A lysine on a helix near the N-terminus stood out in the site bound on this target, an FeS cluster biogenesis domain-containing protein from Bacillaceae. The binder was an antibody Fv, numbered sequentially along each chain. Structures and effects on binding alike were computed from a model of the interface, and none was measured.

Target: MKVTITKSAAEVLNKKIGDQQGYLKIQYVTEGLACGSGIPTLLFISSKDETKDVLFETSFRPVIVEKSQMINFDEDLTIDYSDSVNSFQLKSPQQIVNGRMSFIM

Starting design: VH: QVQLQESGPGLVKPSETLSLTCTVSGFSINYYFWSWIRQPPGKGLEWIGYIDGNGNSNFHSPLKSRVTISVDTSKNQFSLKLSSVTAADTAVYYCAKEYLYYSGLRNVYYGLDYWGQGTLVTVSS VL: DIQMTQSPSSLSASVGDRVTITCRASENIDNSLAWYQQKQGKAPKLLLYAADKLEDGVPSRFSGSGSGTDYTLTISSLQPEDFATYFCQHSDSSTSTFGQGTKLEIK

Predicted structure:
Amino acid sequence: MKVTITKSAAEVLNKKIGDQQGYLKIQYVTEGLACGSGIPTLLFISSKDETKDVLFETSFRPVIVEKSQMINFDEDLTIDYSDSVNSFQLKSPQQIVNGRMSFIM
Amino acid sequence: QVQLQESGPGLVKPSETLSLTCTVSGFSINYYFWSWIRQPPGKGLEWIGYIDGNGNSNFHSPLKSRVTISVDTSKNQFSLKLSSVTAADTAVYYCAKEYLYYSGLRNVYYGLDYWGQGTLVTVSS
Amino acid sequence: DIQMTQSPSSLSASVGDRVTITCRASENIDNSLAWYQQKQGKAPKLLLYAADKLEDGVPSRFSGSGSGTDYTLTISSLQPEDFATYFCQHSDSSTSTFGQGTKLEIK
């Protein structure tokens, strides 16, 4: 599994995060949704779980994903930002995984 | 450490496709942005475009319709194809690594911190 | 697209001189500018990024200044190895544009 962050996403993330300590995380979130219908969400969290999280290097900040959730994602993921929608996007070569991905700090 | 090396035919006939490959050593191609730049003999630098490890790319607007940049992560290589070439496409072609500077900064800034040696491609009958 | 205009197009100077090269953007680029040195027959070398930040390994006689649309590269005391062509470059998330270059010749 591989994660990349586009230039546009890195620019927006850097403006929001600055020099704050923490980790970018992609998480399949089901809270408030029907059972089995979760949605990928981008988080900025203060600490990672050393036993459950896997870290992926990028051109910007590293991204973590829970081991148990990796089966839910394609092998190659891109975090992008769309100016036209004013939203982050999670993409793979095969599909747009989430075209309006929330970013939660 | 990091080395970039351009390879490909040095002579291309008009109307054909120019094809170059950049082989990267010292770093994984997945962690940076990768650019092609050209320089006609005796002239300035022209940025052609960039690509990342997942194939996300963008191109110089005047060249966009003729340019393809691709990445092969298994070989740690990225490539340039420029279609329908003319004598105006004769140049030294460079590949380069693009670094993102962001630590301690409000914005993200860019720099081409490593360059290949360049390869001359001549378009001639 | 943003256009980058350098001046002068060429200049001659003596060892020890203070040299300035200017770069003007067609619109505000908010310090998104890098400077490169290219010696004859060689690939360019990054000197400065973010308008005024010195790349590692670059001699401290090189410095950058400016804001908005107008930027300057300064060599405080010219050395024989500084004979080269100098380029500015603007880059953002989408595109990149080089200035036309300034050729520096040693008298």

That lysine, target Lys7, began in a salt bridge with heavy Glu98, surrounded by heavy Phe33, Tyr50 and Tyr110. CDR-H2 met the target's strands at Lys2, Thr4 and Thr78, while CDR-H3 reached along the helix to Glu11 and Asn14. Each variant was made from the best design so far, called the parent.

The first variant changed heavy Phe33 to Asp, removing a CDR-H1 ring that rested against target Thr6, Lys7 and Ser59. Compared with the parent, it produced far looser predicted binding. No reliable pose emerged. Despite the nearby lysine, a short carboxylate was probably a poor substitute for a broad nonpolar surface.

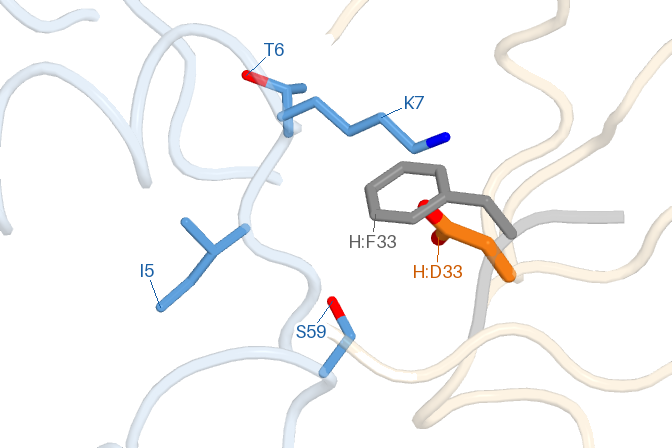
Heavy Phe33 to Asp near target Thr6, Lys7 and Ser59, with the old side chain gray, the new one orange and target residues blue. Here and below, any dashes link polar atoms that lie close in one sampled model; only those that persist from model to model count as bonds in the text.

Heavy Gly53 to Arg, Tyr102 to Phe and Gly104 to Ala came together. The glycine backbones had hydrogen-bonded to target Lys2 and Asp19, respectively, and the tyrosine had lain against target Phe60 and bonded to its backbone. With these in the sequence, computed affinity was much lower. The complex could not be placed with confidence. Crowding at either glycine or loss of the hydroxyl could have been responsible.

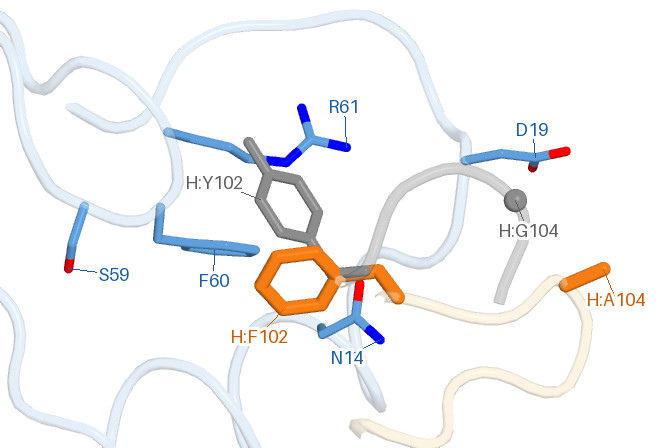
Heavy Tyr102 to Phe and Gly104 to Ala, with target Asn14, Asp19 and Phe60.

Heavy Asn56 to Leu altered a CDR-H2 residue that touched target Thr6 and hydrogen-bonded to Thr78. When the binder carried it, predicted affinity fell sharply. The model settled on no dependable arrangement. Leucine is similar in size but cannot make that hydrogen bond, which may have mattered among these threonines.

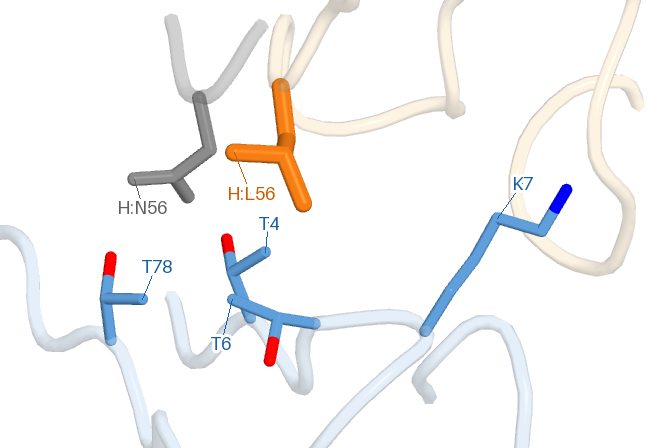
Heavy Asn56 to Leu beside target Thr4, Thr6 and Thr78.

Light Asp92, in CDR-L3, only grazed target Lys7 and Glu11. Changing Asp92 to Pro was expected to make binding much weaker. The pose was uncertain, and such slight contacts did not explain the loss. Proline may have distorted the backbone next to light Ser93, which met the helix directly.

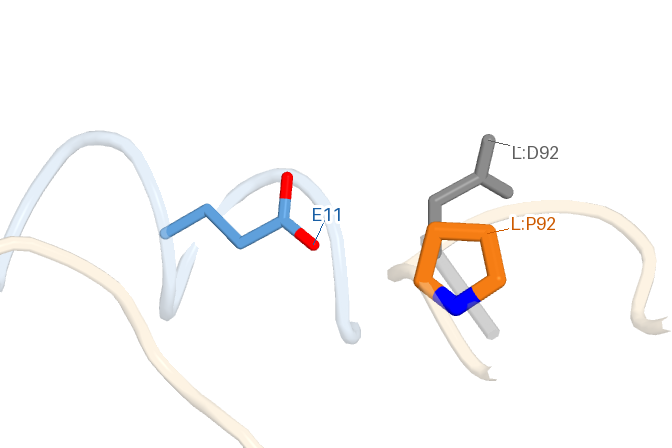
Light Asp92 to Pro near target Glu11, overlaid on the parent's pose.

Heavy Phe33 to Gln put a neutral amide in place of the ring against target Thr6, Lys7 and Ser59. Relative to the parent, this made a far poorer predicted binder, with no trustworthy pose. Since both polar replacements fared badly, the ring's packing seemed more important than the charge of its substitute.

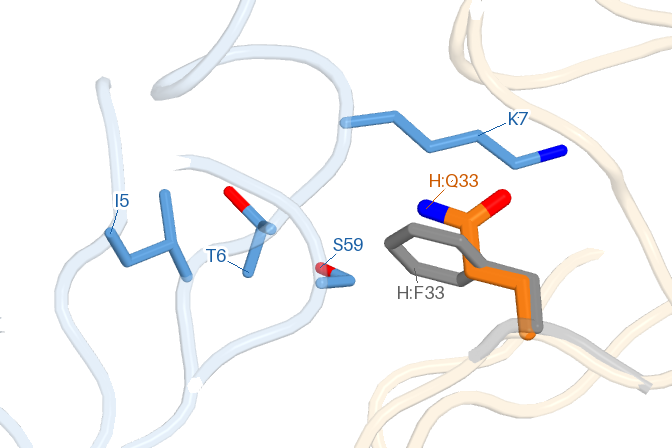
Heavy Phe33 to Gln, overlaid on the parent's pose beside target Thr6, Lys7 and Ser59.

Heavy Asn56 to Gln lengthened the side chain that met target Thr6 and Thr78 by a methylene. With this mutation, the target was predicted to be held far more weakly, and its placement was unresolved. Taken with the leucine result, this suggested that the position needed both an amide and asparagine's particular reach.

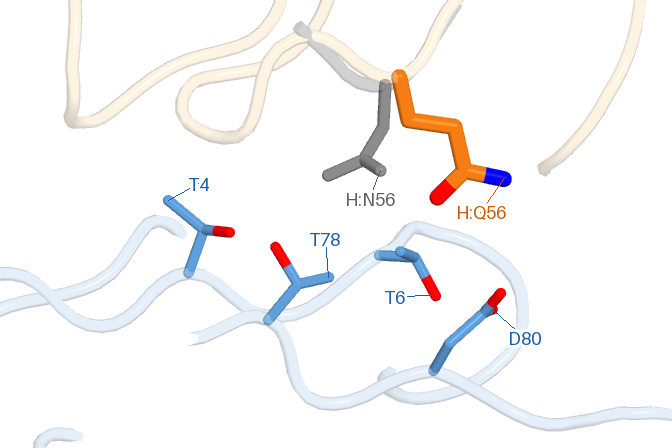
Heavy Asn56 to Gln, overlaid on the parent's pose near target Thr4, Thr6 and Thr78.

Another variant combined heavy Asn30 to Trp, Leu105 to Pro and Arg106 to Thr. Asn30 had contacted and hydrogen-bonded to target Lys2, the Leu105 backbone had bonded to target Asn14, and Arg106 had brushed target Asn14 and Lys15. The set produced much looser modelled binding and no credible complex. Tryptophan's bulk or proline's constraint on CDR-H3 were plausible causes, though neither was tested alone.

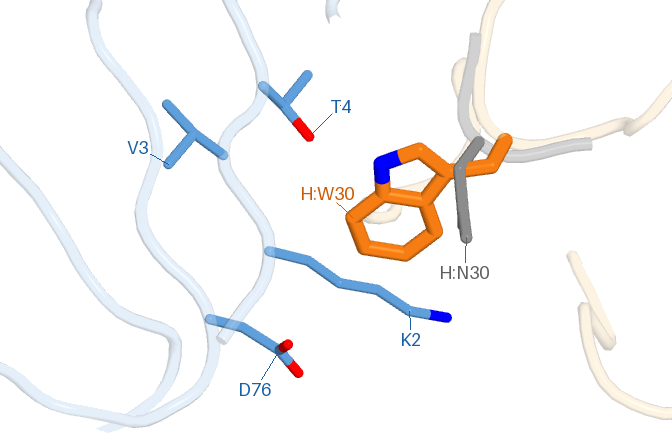
Heavy Asn30 to Trp near target Lys2, Thr4 and Asp76.

Heavy Tyr50 to Phe removed the hydroxyl from a CDR-H2 ring lying against target Lys7. Once it was in the sequence, predicted affinity was essentially unchanged, and the parent was kept. Phenylalanine made the same contact, so the hydroxyl apparently contributed little.

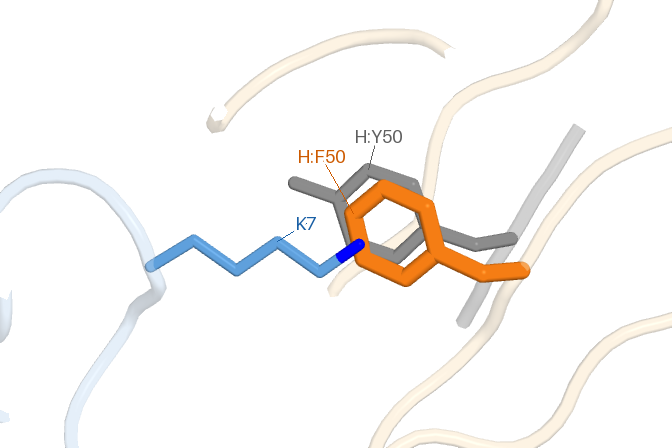
Heavy Tyr50 to Phe beside target Lys7.

Light Ser93 to Arg replaced a small residue that sat against target Lys7 and Ser8 and bonded through its backbone to Glu11. With the binder carrying it, computed affinity dropped steeply. No firm pose was available to show why, but the wide, flat guanidinium group may have fitted poorly against the helix.

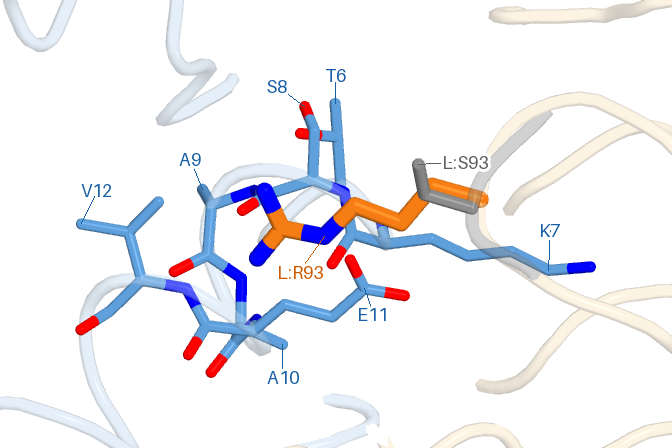
Light Ser93 to Arg, overlaid on the parent's pose near target Lys7, Ser8 and Glu11.

Heavy Leu100 to Tyr and Tyr110 to His were paired with light Ser93 to Gly. Leu100 had only skimmed target Ala10 and Ser59, Tyr110 had flanked target Lys7 and hydrogen-bonded to Glu11, and Ser93 had met the same helix. Adding these was predicted to make binding far weaker. The pose was again unreliable. Thinner packing around Lys7 was one possible cause, but the mutations could not be separated.

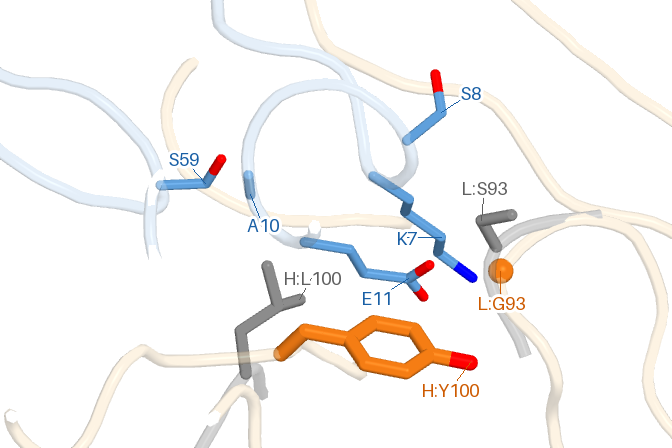
Light Ser93 to Gly and heavy Leu100 to Tyr, overlaid on the parent's pose near target Lys7, Ala10, Glu11 and Ser59.

Light Ser93 to Lys revisited the position facing target Lys7, Ser8 and Glu11. Relative to the parent, it made a better predicted binder and was carried forward. The lysine lay along those same residues and formed a salt bridge with target Asp83, although hydrogen bonds from heavy Asn54 to target Lys2 and heavy Leu105 to target Asn14 disappeared. Given arginine's result, positive charge alone was evidently insufficient, and lysine's slimmer tip probably helped it reach the aspartate.

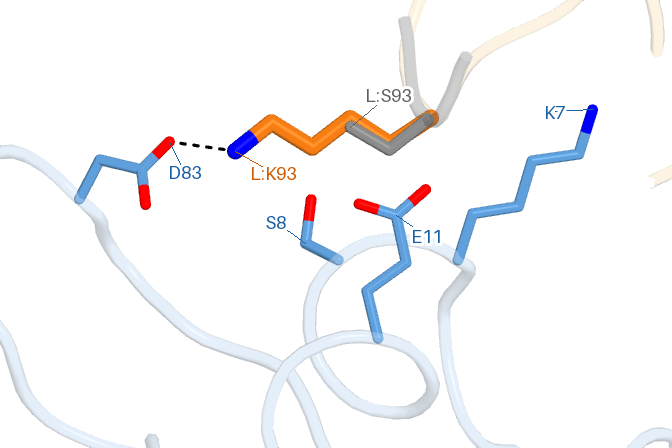
Light Ser93 to Lys with target Lys7, Ser8, Glu11 and Asp83.

Heavy Tyr31 to Ile changed a CDR-H1 residue that, in the new parent, touched target Glu57 and shared a backbone hydrogen bond with Ser59. With it adopted, the target was predicted to be held more tightly, and this variant became the parent. Isoleucine preserved both interactions and added contact with target Thr58, while heavy Phe33 lost touch with target Thr6. The compact, branched side chain likely fitted this loop more closely.

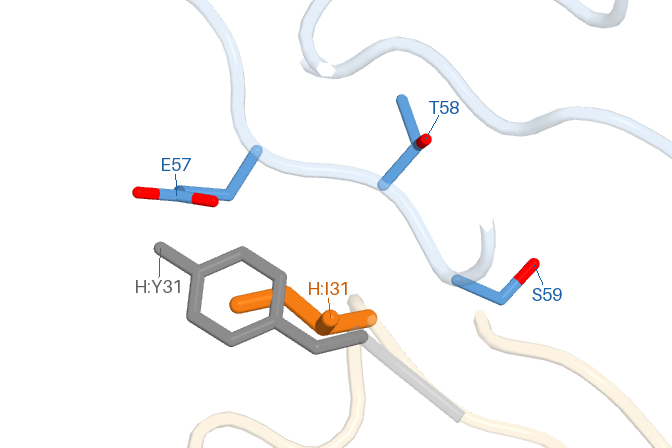
Heavy Tyr31 to Ile against target Glu57, Thr58 and Ser59.

Heavy Val108 to Met extended a CDR-H3 side chain resting on target Glu11 and Asn14. Compared with the parent, it produced looser predicted binding and was set aside. Methionine additionally reached target Ala10 and Phe60, heavy Phe33 regained target Thr6, and heavy Tyr102 bonded to the target Phe60 backbone. These added contacts left the decline unexplained.

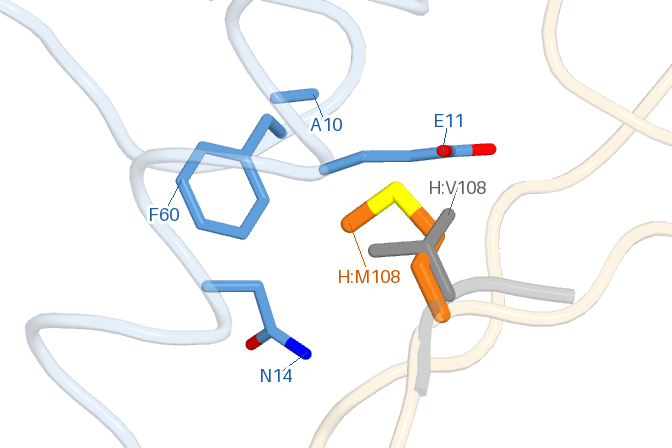
Heavy Val108 to Met among target Ala10, Glu11, Asn14 and Phe60.

Heavy Ile31 to Leu, Leu100 to Val and Ser103 to Asp were made together. Ile31 had engaged target Glu57 through Ser59, while Leu100 had lightly touched target Ala10, Ser59 and Phe60, and Ser103 target Asp19. With these in place, computed affinity was about the same, so the parent stayed. Leu31 kept the packing but lost the backbone bond, and neither Val100 nor Asp103 made lasting contact. Heavy Tyr102 and Arg106 gained interactions around target Asn14 and Lys15, perhaps offsetting losses that included heavy Gly104's bond to target Asp19.

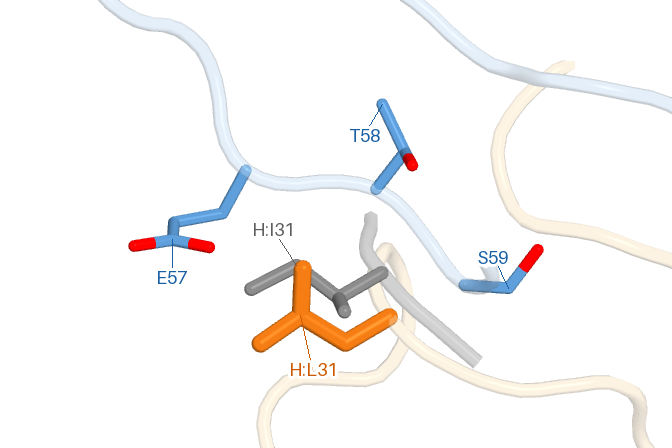
Heavy Ile31 to Leu beside target Glu57, Thr58 and Ser59.

Heavy Tyr50 to Asp, Tyr99 to Ser and Val108 to Met formed another combination. Tyr50 had leaned on target Lys7, Tyr99 had no consistent target contact, and Val108 had touched target Glu11 and Asn14. When the binder carried them, predicted affinity rose, and they were retained. Asp50 formed a salt bridge with Lys7, Ser99 made no stable contact, and Met108 again reached target Ala10 and Phe60. Heavy Leu100 replaced Tyr102 against Phe60, and heavy Asn54 lost its bond to target Thr78. Because methionine alone had been unfavorable, the gain presumably depended on Asp50, Ser99 or both. The salt bridge was an attractive explanation, but no variant isolated it.

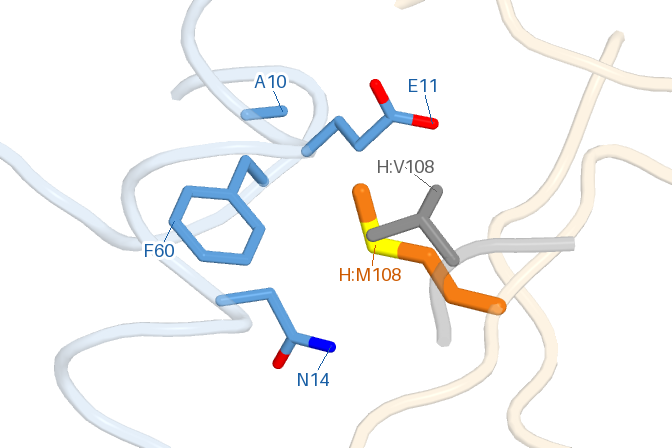
Heavy Val108 to Met with target Ala10, Glu11, Asn14 and Phe60.

The best design overall therefore carried light Lys93 and heavy Ile31, Asp50, Ser99 and Met108. It had a confidently modelled interface and far better predicted binding than the start.

Final design: VH: QVQLQESGPGLVKPSETLSLTCTVSGFSINIYFWSWIRQPPGKGLEWIGDIDGNGNSNFHSPLKSRVTISVDTSKNQFSLKLSSVTAADTAVYYCAKESLYYSGLRNMYYGLDYWGQGTLVTVSS VL: DIQMTQSPSSLSASVGDRVTITCRASENIDNSLAWYQQKQGKAPKLLLYAADKLEDGVPSRFSGSGSGTDYTLTISSLQPEDFATYFCQHSDKSTSTFGQGTKLEIK

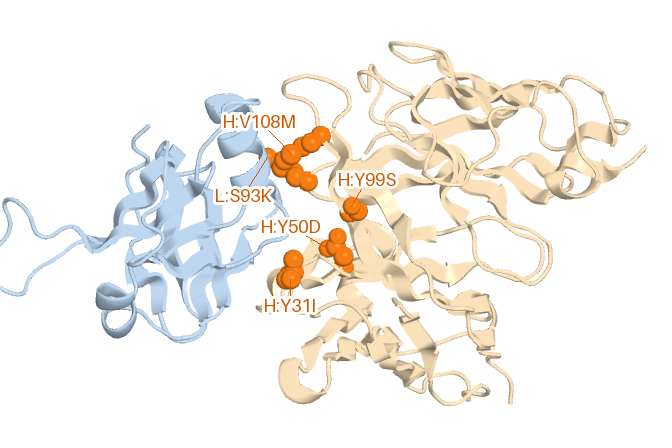
The whole final complex, with the target pale blue, the binder pale orange and side chains that differ from the start as orange spheres.

For this target, the predictions favored surrounding Lys7 with aromatic rings at heavy 33 and 110 and carboxylates at heavy 98 and 50, the latter supported only in combination. They favored lysine at light 93 to reach target Glu11 and Asp83, a branched hydrophobic residue such as isoleucine at heavy 31 against the target's Glu57 loop, and asparagine at heavy 56 among the threonines. They argued against Asp or Gln at heavy 33, Leu or Gln at heavy 56, proline at light 92, arginine at light 93, and methionine at heavy 108 without its accompanying mutations.